# Side-chain changes in a nanobody directed at the J domain of DnaJ-like protein 1

The target was the J domain of DnaJ-like protein 1 from Saccharomyces cerevisiae. The site was a largely helical surface that mixed acidic and basic side chains with exposed aliphatic and aromatic ones.

Target sequence: DTEYYDLLGVSTTASSIEIKKAYRKKSIQEHPDKNPNDPTATERFQAISEAYQVLGDDDLRAKYDKYGRK

Starting binder, a nanobody (VHH) of 117 residues: QVQLQESGGGLVQPGGSLRLSCAASGFTFSYRVMRWYRQAPGEEREFVAFIIIRIGLTNYADSVKGRFTISRDNGKNTLYLQMNSLKPEDTAVYFCVAKNVMSGDSWGQGTQVTVSS

Backbone model:
Amino acid sequence: DTEYYDLLGVSTTASSIEIKKAYRKKSIQEHPDKNPNDPTATERFQAISEAYQVLGDDDLRAKYDKYGRK
Amino acid sequence: QVQLQESGGGLVQPGGSLRLSCAASGFTFSYRVMRWYRQAPGEEREFVAFIIIRIGLTNYADSVKGRFTISRDNGKNTLYLQMNSLKPEDTAVYFCVAKNVMSGDSWGQGTQVTVSS
Repeated sequence: DTEYYDLLGVSTTASSIEIKKAYRKKSIQEHPDKNPNDPTATERFQAISEAYQVLGDDDLRAKYDKYGRK
Repeated sequence: QVQLQESGGGLVQPGGSLRLSCAASGFTFSYRVMRWYRQAPGEEREFVAFIIIRIGLTNYADSVKGRFTISRDNGKNTLYLQMNSLKPEDTAVYFCVAKNVMSGDSWGQGTQVTVSS
């Protein structure tokens, strides 16, 4: 399962630095203030935040990768 | 602002059960990673369990695996910890914790669980 990696636009092998950089870029681009006429903007912003909550934490990322790989 | 309020703690005999609740507000609950931590007197805080609310992915500390179950009710913005087969070593203050992305995590005030004969 690669959902969180897809949300951030990074490879499943991305470094922690690459993940943090991707999150910062995506959070600015997808912020509801930058997308006032898009009814899905808030949900995408929240989904990007959820992805980083997991992938930006080494322990949570490891558990997410293990769960999705079976 | 994020508010987390734990409840359901108390005194219980070994082998008993308790269900802890954590009422959450001030953020979009369904898009949050939520955790339970505990702290016994004179010890450091210890991870107990987490849940990724939206997808239901859970994980547990080895010491509680098979005995504790983390869950949630999205309609009530509430996190739960069902604790079965309680042991004296489970005695601690239990904290509800909300993961934050760029700052320190948000912690509740805690609820005391005491397992004693």

Residues are numbered sequentially along each chain, without an antibody numbering scheme. Every structure and effect described here came from computational prediction, and none was measured. Each design was made from, and compared with, the best one so far, termed the baseline.

In the starting model, the binder's CDR1 loop lay against target Gln46, Ala47, Glu50 and Gln53. CDR2 stretched from target Glu3 and Glu50 to Leu60, Lys63 and Tyr67, while CDR3 covered the surface from target Tyr23 to Asp57.

## I52Q, N59K and M102Y

In silico, the affinity of the I52Q, N59K and M102Y design fell far below the baseline. Binder Ile52 had rested on target Glu50 and Val54, Asn59 on target Lys63, and Met102 on target Tyr23. No reliable pose emerged, and the loss could not be assigned to any one change.

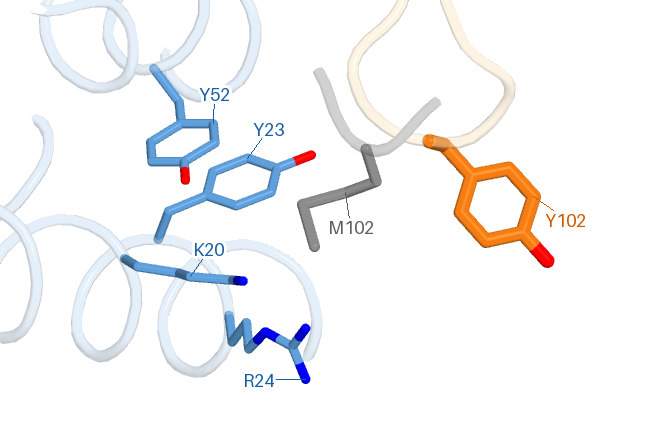
M102Y laid onto the earlier pose, with the old side chain gray, the new one orange, and target Lys20, Tyr23, Arg24 and Tyr52 blue. Only one of the repeated predictions is pictured each time, with dashes for its possible hydrogen bonds; only those that persist from model to model count as bonds in the text.

## Y31F

The Y31F design was predicted to be a much worse binder than the baseline. In CDR1, Tyr31 had packed against target Gln46, Ala47 and Glu50, with a backbone hydrogen bond to Gln53. Phenylalanine lacks only the hydroxyl, so these contacts did not explain why the design failed to dock convincingly.

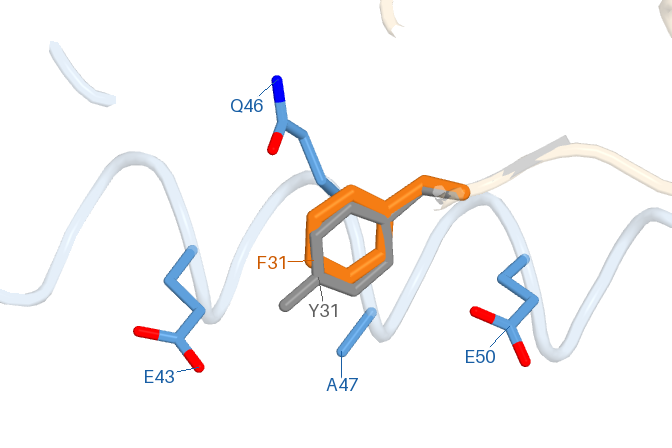
Y31F beside target Glu43, Gln46, Ala47 and Glu50.

## R54N

R54N was expected to leave the nanobody far less able to bind. Arg54 in CDR2 had formed salt bridges with target Glu3 and Glu50. The new pose was uncertain, but a short, neutral amide presumably could not replace a long cation between two carboxylates.

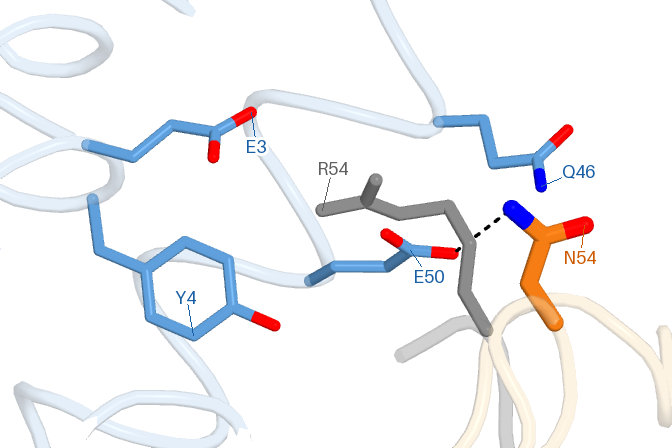
R54N with target Glu3, Tyr4, Gln46 and Glu50.

## M102E

For M102E, predicted affinity was higher than the baseline, and the change was carried forward. Like methionine, the CDR3 glutamate lay against target Tyr23, but it also formed a salt bridge with target Arg24. Adding a complementary charge while preserving the packing probably accounted for the gain.

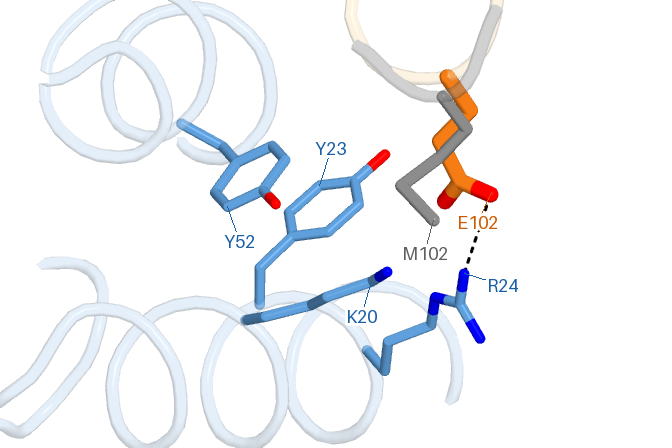
M102E near target Tyr23 and Arg24.

## I52T

Against the new baseline, I52T sharply lowered computed affinity. Ile52 in CDR2 had packed against target Glu50 and Val54, whereas threonine left Val54 and hydrogen-bonded to target Tyr4 and Glu50. The pose shifted, adding contacts elsewhere but separating binder Thr28 from target Gln46 and binder Tyr31 from target Ala47. The new polar bonds apparently did not repay the lost hydrophobic fit.

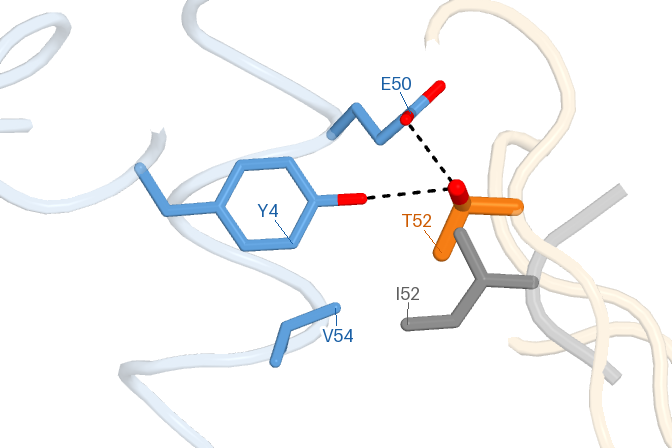
I52T among target Tyr4, Glu50 and Val54.

## V33S

Swapping in V33S gave a much weaker predicted binder. Val33 in CDR1 had made a backbone hydrogen bond to target Gln53 and leaned on target Leu60. No dependable pose was found, but since serine can make the same backbone bond, lost nonpolar bulk seemed the likelier cause.

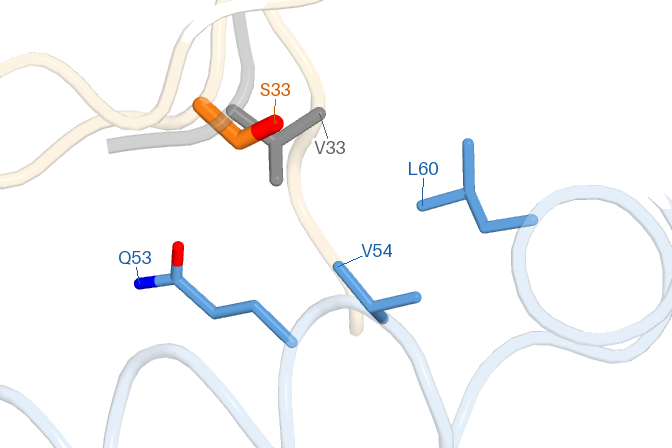
V33S beside target Gln53, Val54 and Leu60.

## K99H

With K99H, affinity declined in silico relative to the baseline. Lys99 in CDR3 had run along target Gln53, Asp57 and Leu60, forming a salt bridge with Asp57. Histidine only grazed Gln53, and binder Glu102 lost its packing against target Tyr23. The shorter, mostly neutral ring probably lacked both the reach and the charge for this position.

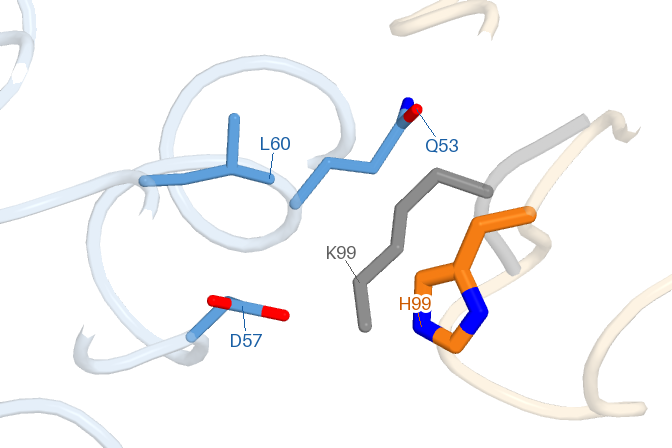
K99H with target Gln53, Asp57 and Leu60.

## R32F

The R32F design was modelled as a far worse binder than the baseline. Arg32 in CDR1 had made only marginal contact with target Gln53, and the new design could not be placed reliably. So slight a contact did not account for the loss.

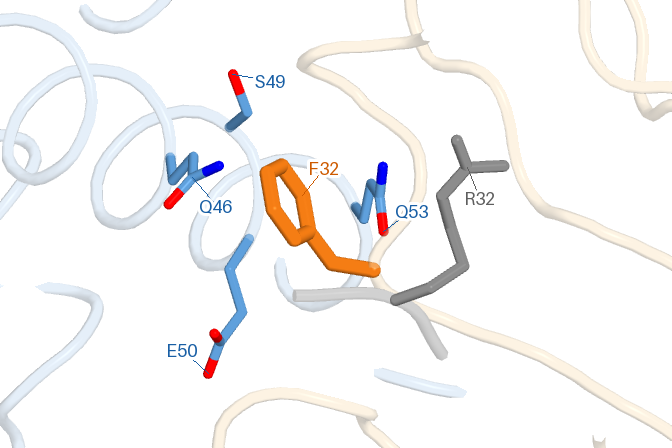
R32F near target Gln46, Ser49, Glu50 and Gln53.

## R35K, F50S and R54K

Together, R35K, F50S and R54K were expected to leave the nanobody much less able to bind. Binder Arg35 had only brushed target Asp57 and Leu60 in this baseline, Phe50 had covered target Leu60 and Lys63, and Arg54 had bridged target Glu3 and Glu50. Although both positive charges were conserved, no credible pose remained. The missing ring or either lysine could have been responsible.

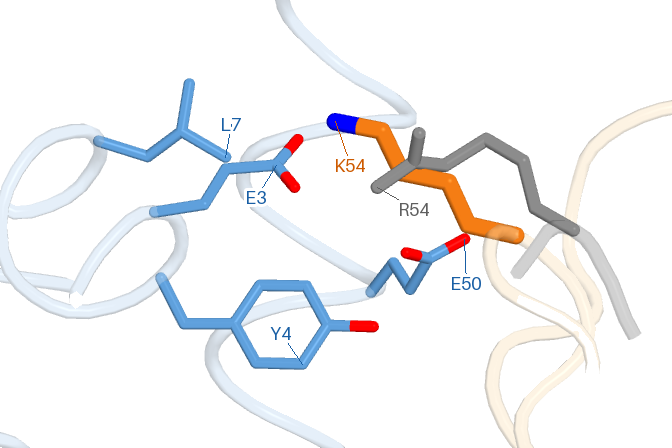
R54K laid onto the earlier pose, with target Glu3, Tyr4, Leu7 and Glu50.

## R54F

For R54F, predicted affinity was far lower than the baseline. The salt bridges from binder Arg54 to target Glu3 and Glu50 were no longer possible, and the pose was unresolved. Aromatic bulk appeared to be no substitute for charge at this acidic patch.

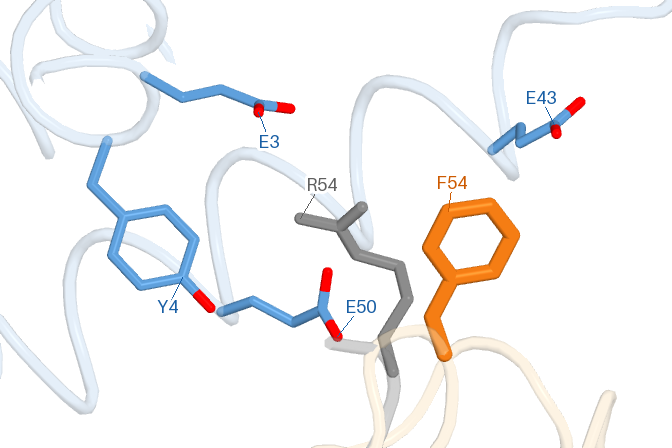
R54F with target Glu3, Tyr4, Glu43 and Glu50.

## I55V

Relative to the baseline, I55V greatly lowered modelled affinity. Ile55 in CDR2 had scarcely reached target Tyr4, yet shortening it by one carbon left no trustworthy pose. The contacts offered no explanation.

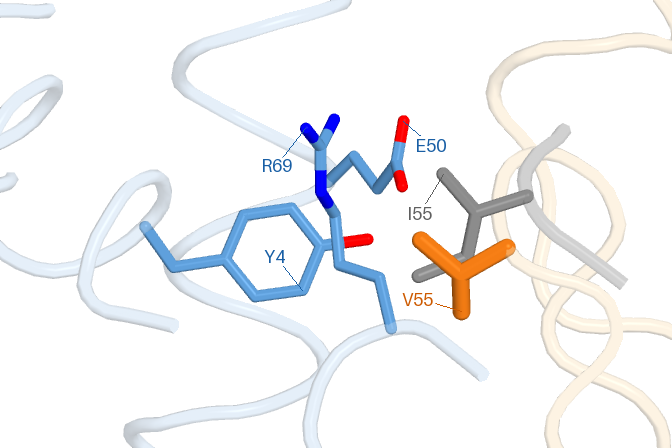
I55V near target Tyr4, Glu50 and Arg69.

## S30R

Introducing S30R produced a stronger predicted binder, which became the baseline with M102E retained. Ser30 in CDR1 had lightly touched target Glu50, and arginine lightly touched both Glu43 and Glu50. No salt bridge appeared, so the gain may have reflected a looser attraction to this acidic surface.

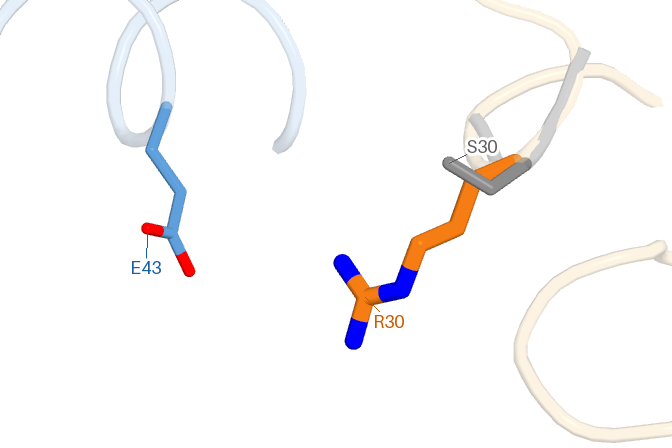
S30R beside target Glu43.

## Y31W, N59A and E102F

In silico, the affinity of the Y31W, N59A and E102F design was on par with the baseline, which was kept. Binder Trp31 preserved the tyrosine's packing and backbone bond, but lay against target Glu43 where Tyr31 had hydrogen-bonded to it. Binder Ala59 kept target Lys63 and added Tyr67. Binder Phe102 rested on target Tyr23, as had Glu102, whose salt bridge was absent from this baseline's model. Other contacts were both gained and lost, so the tie could have meant either tolerance or offsetting effects.

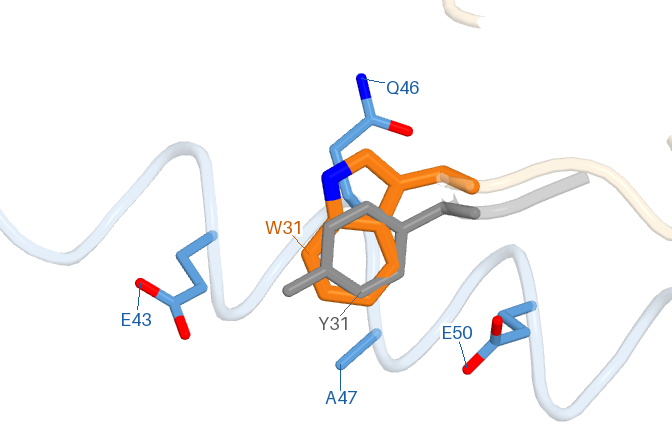
Y31W against target Glu43, Gln46, Ala47 and Glu50.

## R54N with S30R and M102E present

On this later baseline, R54N again gave a far worse predicted binder. This time a pose was obtained, in which binder Asn54 packed against and hydrogen-bonded to target Glu50, but the salt bridges to Glu3 and Glu50 were gone. Binder Leu57 also withdrew from target Tyr64 and Gly68. A neutral hydrogen bond thus seemed a poor exchange for ion pairing.

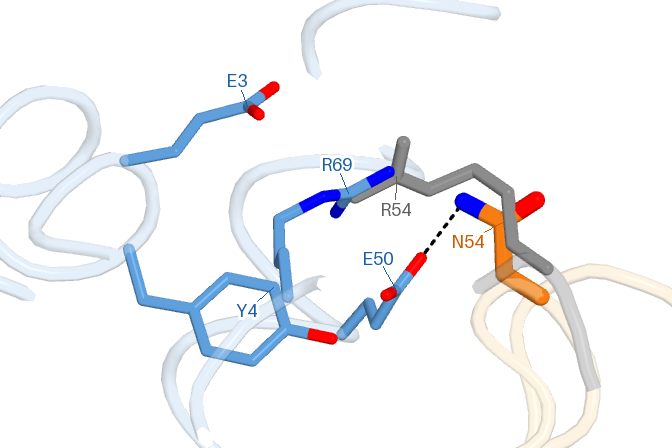
R54N with target Glu3, Tyr4, Glu50 and Arg69.

## R32Y, R35S and L57V

R32Y, R35S and L57V were expected to leave the nanobody far less able to bind. Binder Arg32 had skimmed target Gln53, Arg35 had formed a salt bridge with target Asp57, and Leu57 had nestled against target Tyr64, Tyr67 and Gly68. Lost charge and shorter reach were plausible causes, but the design had no reliable pose and its changes could not be separated.

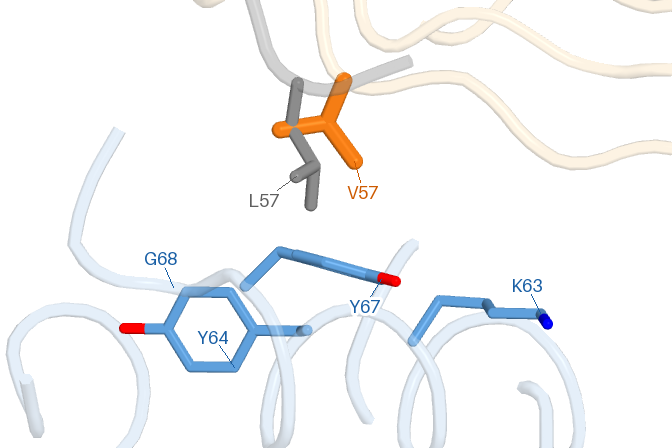
L57V beside target Lys63, Tyr64, Tyr67 and Gly68.

## R32Y, R54L and I55T

For R32Y, R54L and I55T combined, computed affinity was much lower. Binder Arg32 and Ile55 had made only glancing contacts, with target Gln53 and Tyr4 respectively, whereas Arg54 had paired with target Glu3 and Glu50. The pose was undetermined. Losing those salt bridges probably contributed, although single changes at all three positions had already been costly.

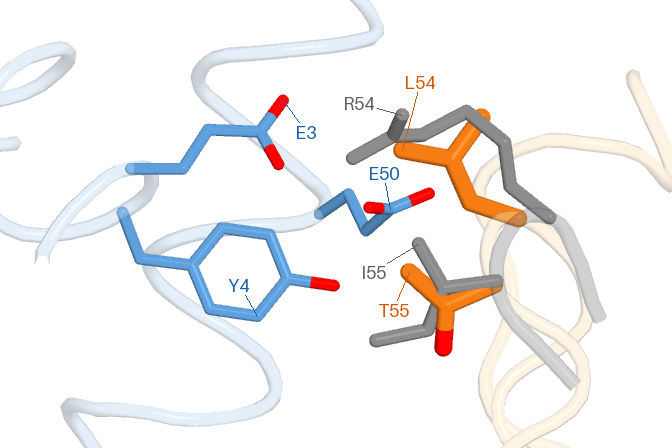
R54L and I55T laid onto the earlier pose, with target Glu3, Tyr4 and Glu50.

## Y31F, T58I and G104P

Against the baseline, Y31F, T58I and G104P raised predicted affinity, and all three were carried forward. Binder Phe31 exchanged the hydrogen bond to target Glu43 for packing and kept its other contacts. Positions 58 in CDR2 and 104 in CDR3 had no consistent target contact before or after. Elsewhere, binder Ile55 settled onto target Tyr4, while Val101 lost target Gln53.

Y31F alone had fared very poorly in the starting design, so its effect appeared to depend on context. Proline may have stiffened CDR3, and isoleucine may have supported CDR2, but no single change could be credited.

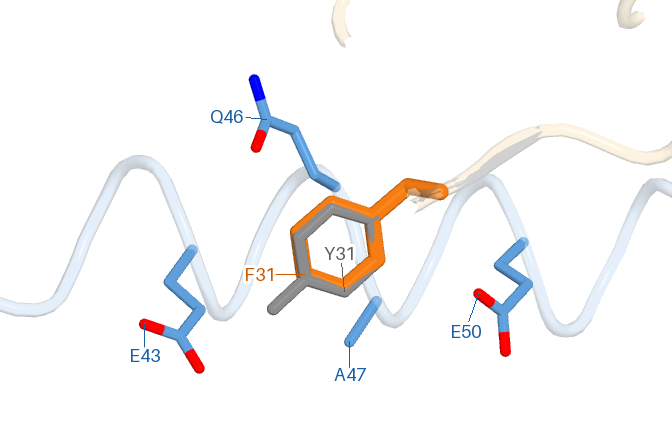
Y31F against target Glu43, Gln46, Ala47 and Glu50.

## R30K

Swapping in R30K left an about equally good predicted binder, and the baseline kept Arg30. Both side chains only brushed target Glu43 and Glu50, consistent with positive charge mattering more than exact shape here.

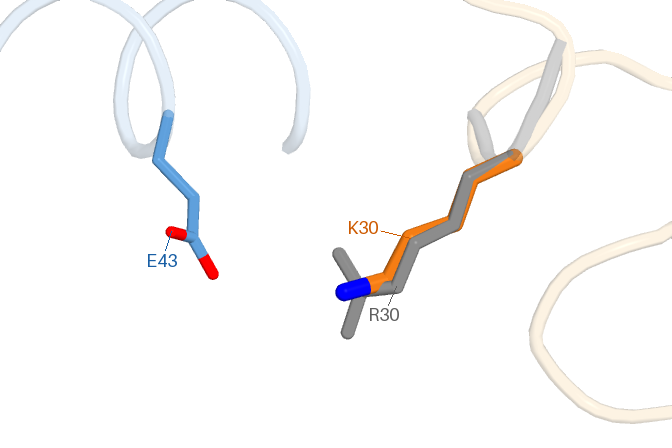
R30K beside target Glu43.

## F50M, R54G and V101L

In silico, affinity declined steeply with F50M, R54G and V101L. Binder Met50 retained the phenylalanine's packing against target Leu60 and Lys63, while Leu101 kept target Tyr52 but traded Tyr23 for Gln53. Binder Gly54 lost the salt bridges and hardly reached target Glu50. Binder Arg35 also parted from target Asp57, and Leu57 from target Tyr64 and Gly68. Earlier designs made the removal of Arg54 the likeliest cause, although it was not isolated here.

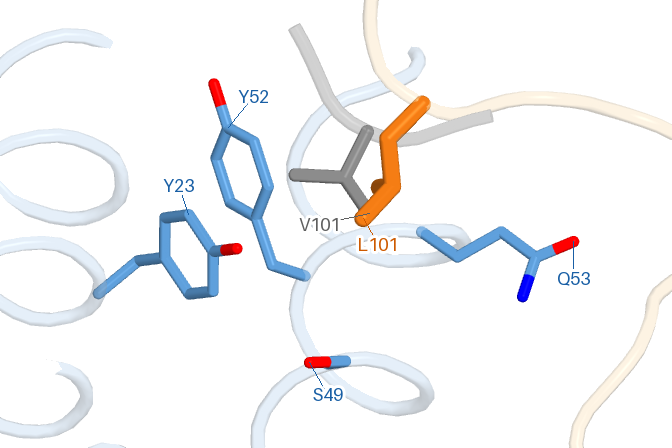
V101L among target Tyr23, Ser49, Tyr52 and Gln53.

## S30R, Y31F, T58I, M102E and G104P combined

The best design carried S30R, Y31F, T58I, M102E and G104P. It was predicted to bind far better than the starting nanobody, and its interface was modelled with confidence.

Final sequence: QVQLQESGGGLVQPGGSLRLSCAASGFTFRFRVMRWYRQAPGEEREFVAFIIIRIGLINYADSVKGRFTISRDNGKNTLYLQMNSLKPEDTAVYFCVAKNVESPDSWGQGTQVTVSS

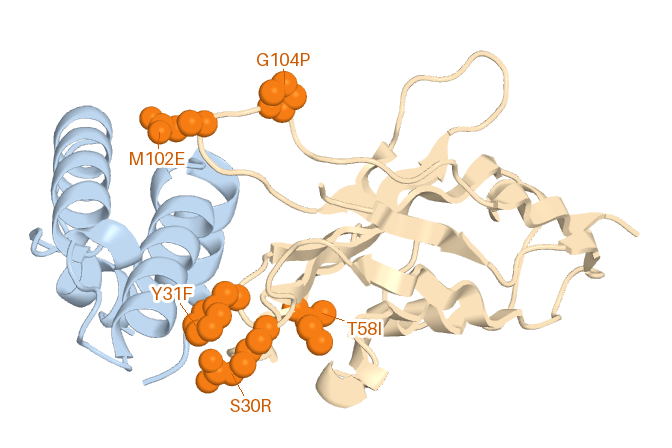
The final complex, with the target pale blue, the binder pale orange, and side chains that differ from the start as orange spheres.

The predictions favored a binder that complemented the target's charges. The clearest preference was for Arg54 between target Glu3 and Glu50, since every design that replaced it fared far worse. Binder Lys99 and Arg35 paired with target Asp57, although Arg35 was never changed alone. Arginine or lysine suited binder position 30, near target Glu43, and glutamate suited position 102, near target Arg24, though phenylalanine there was tolerated in combination.

Around these charges, the predictions favored nonpolar packing: an aromatic ring at binder position 31 over target Gln46, Ala47 and Glu50, Val33 and Phe50 on target Leu60, Ile52 on target Val54, and Ile55, Leu57 and Val101 against the target's tyrosines. Hydrogen bonds from binder Thr28 to target Gln46, and from the CDR1 backbone to target Gln53, completed the interface. Binder Ile58 and Pro104 were supported only as a set with Phe31. The changes to avoid, by these predictions, were replacing Arg54, putting histidine at 99, placing small polar residues at 33 or 52, and making R32F or I55V, both of which were costly despite the sparse contacts at those positions.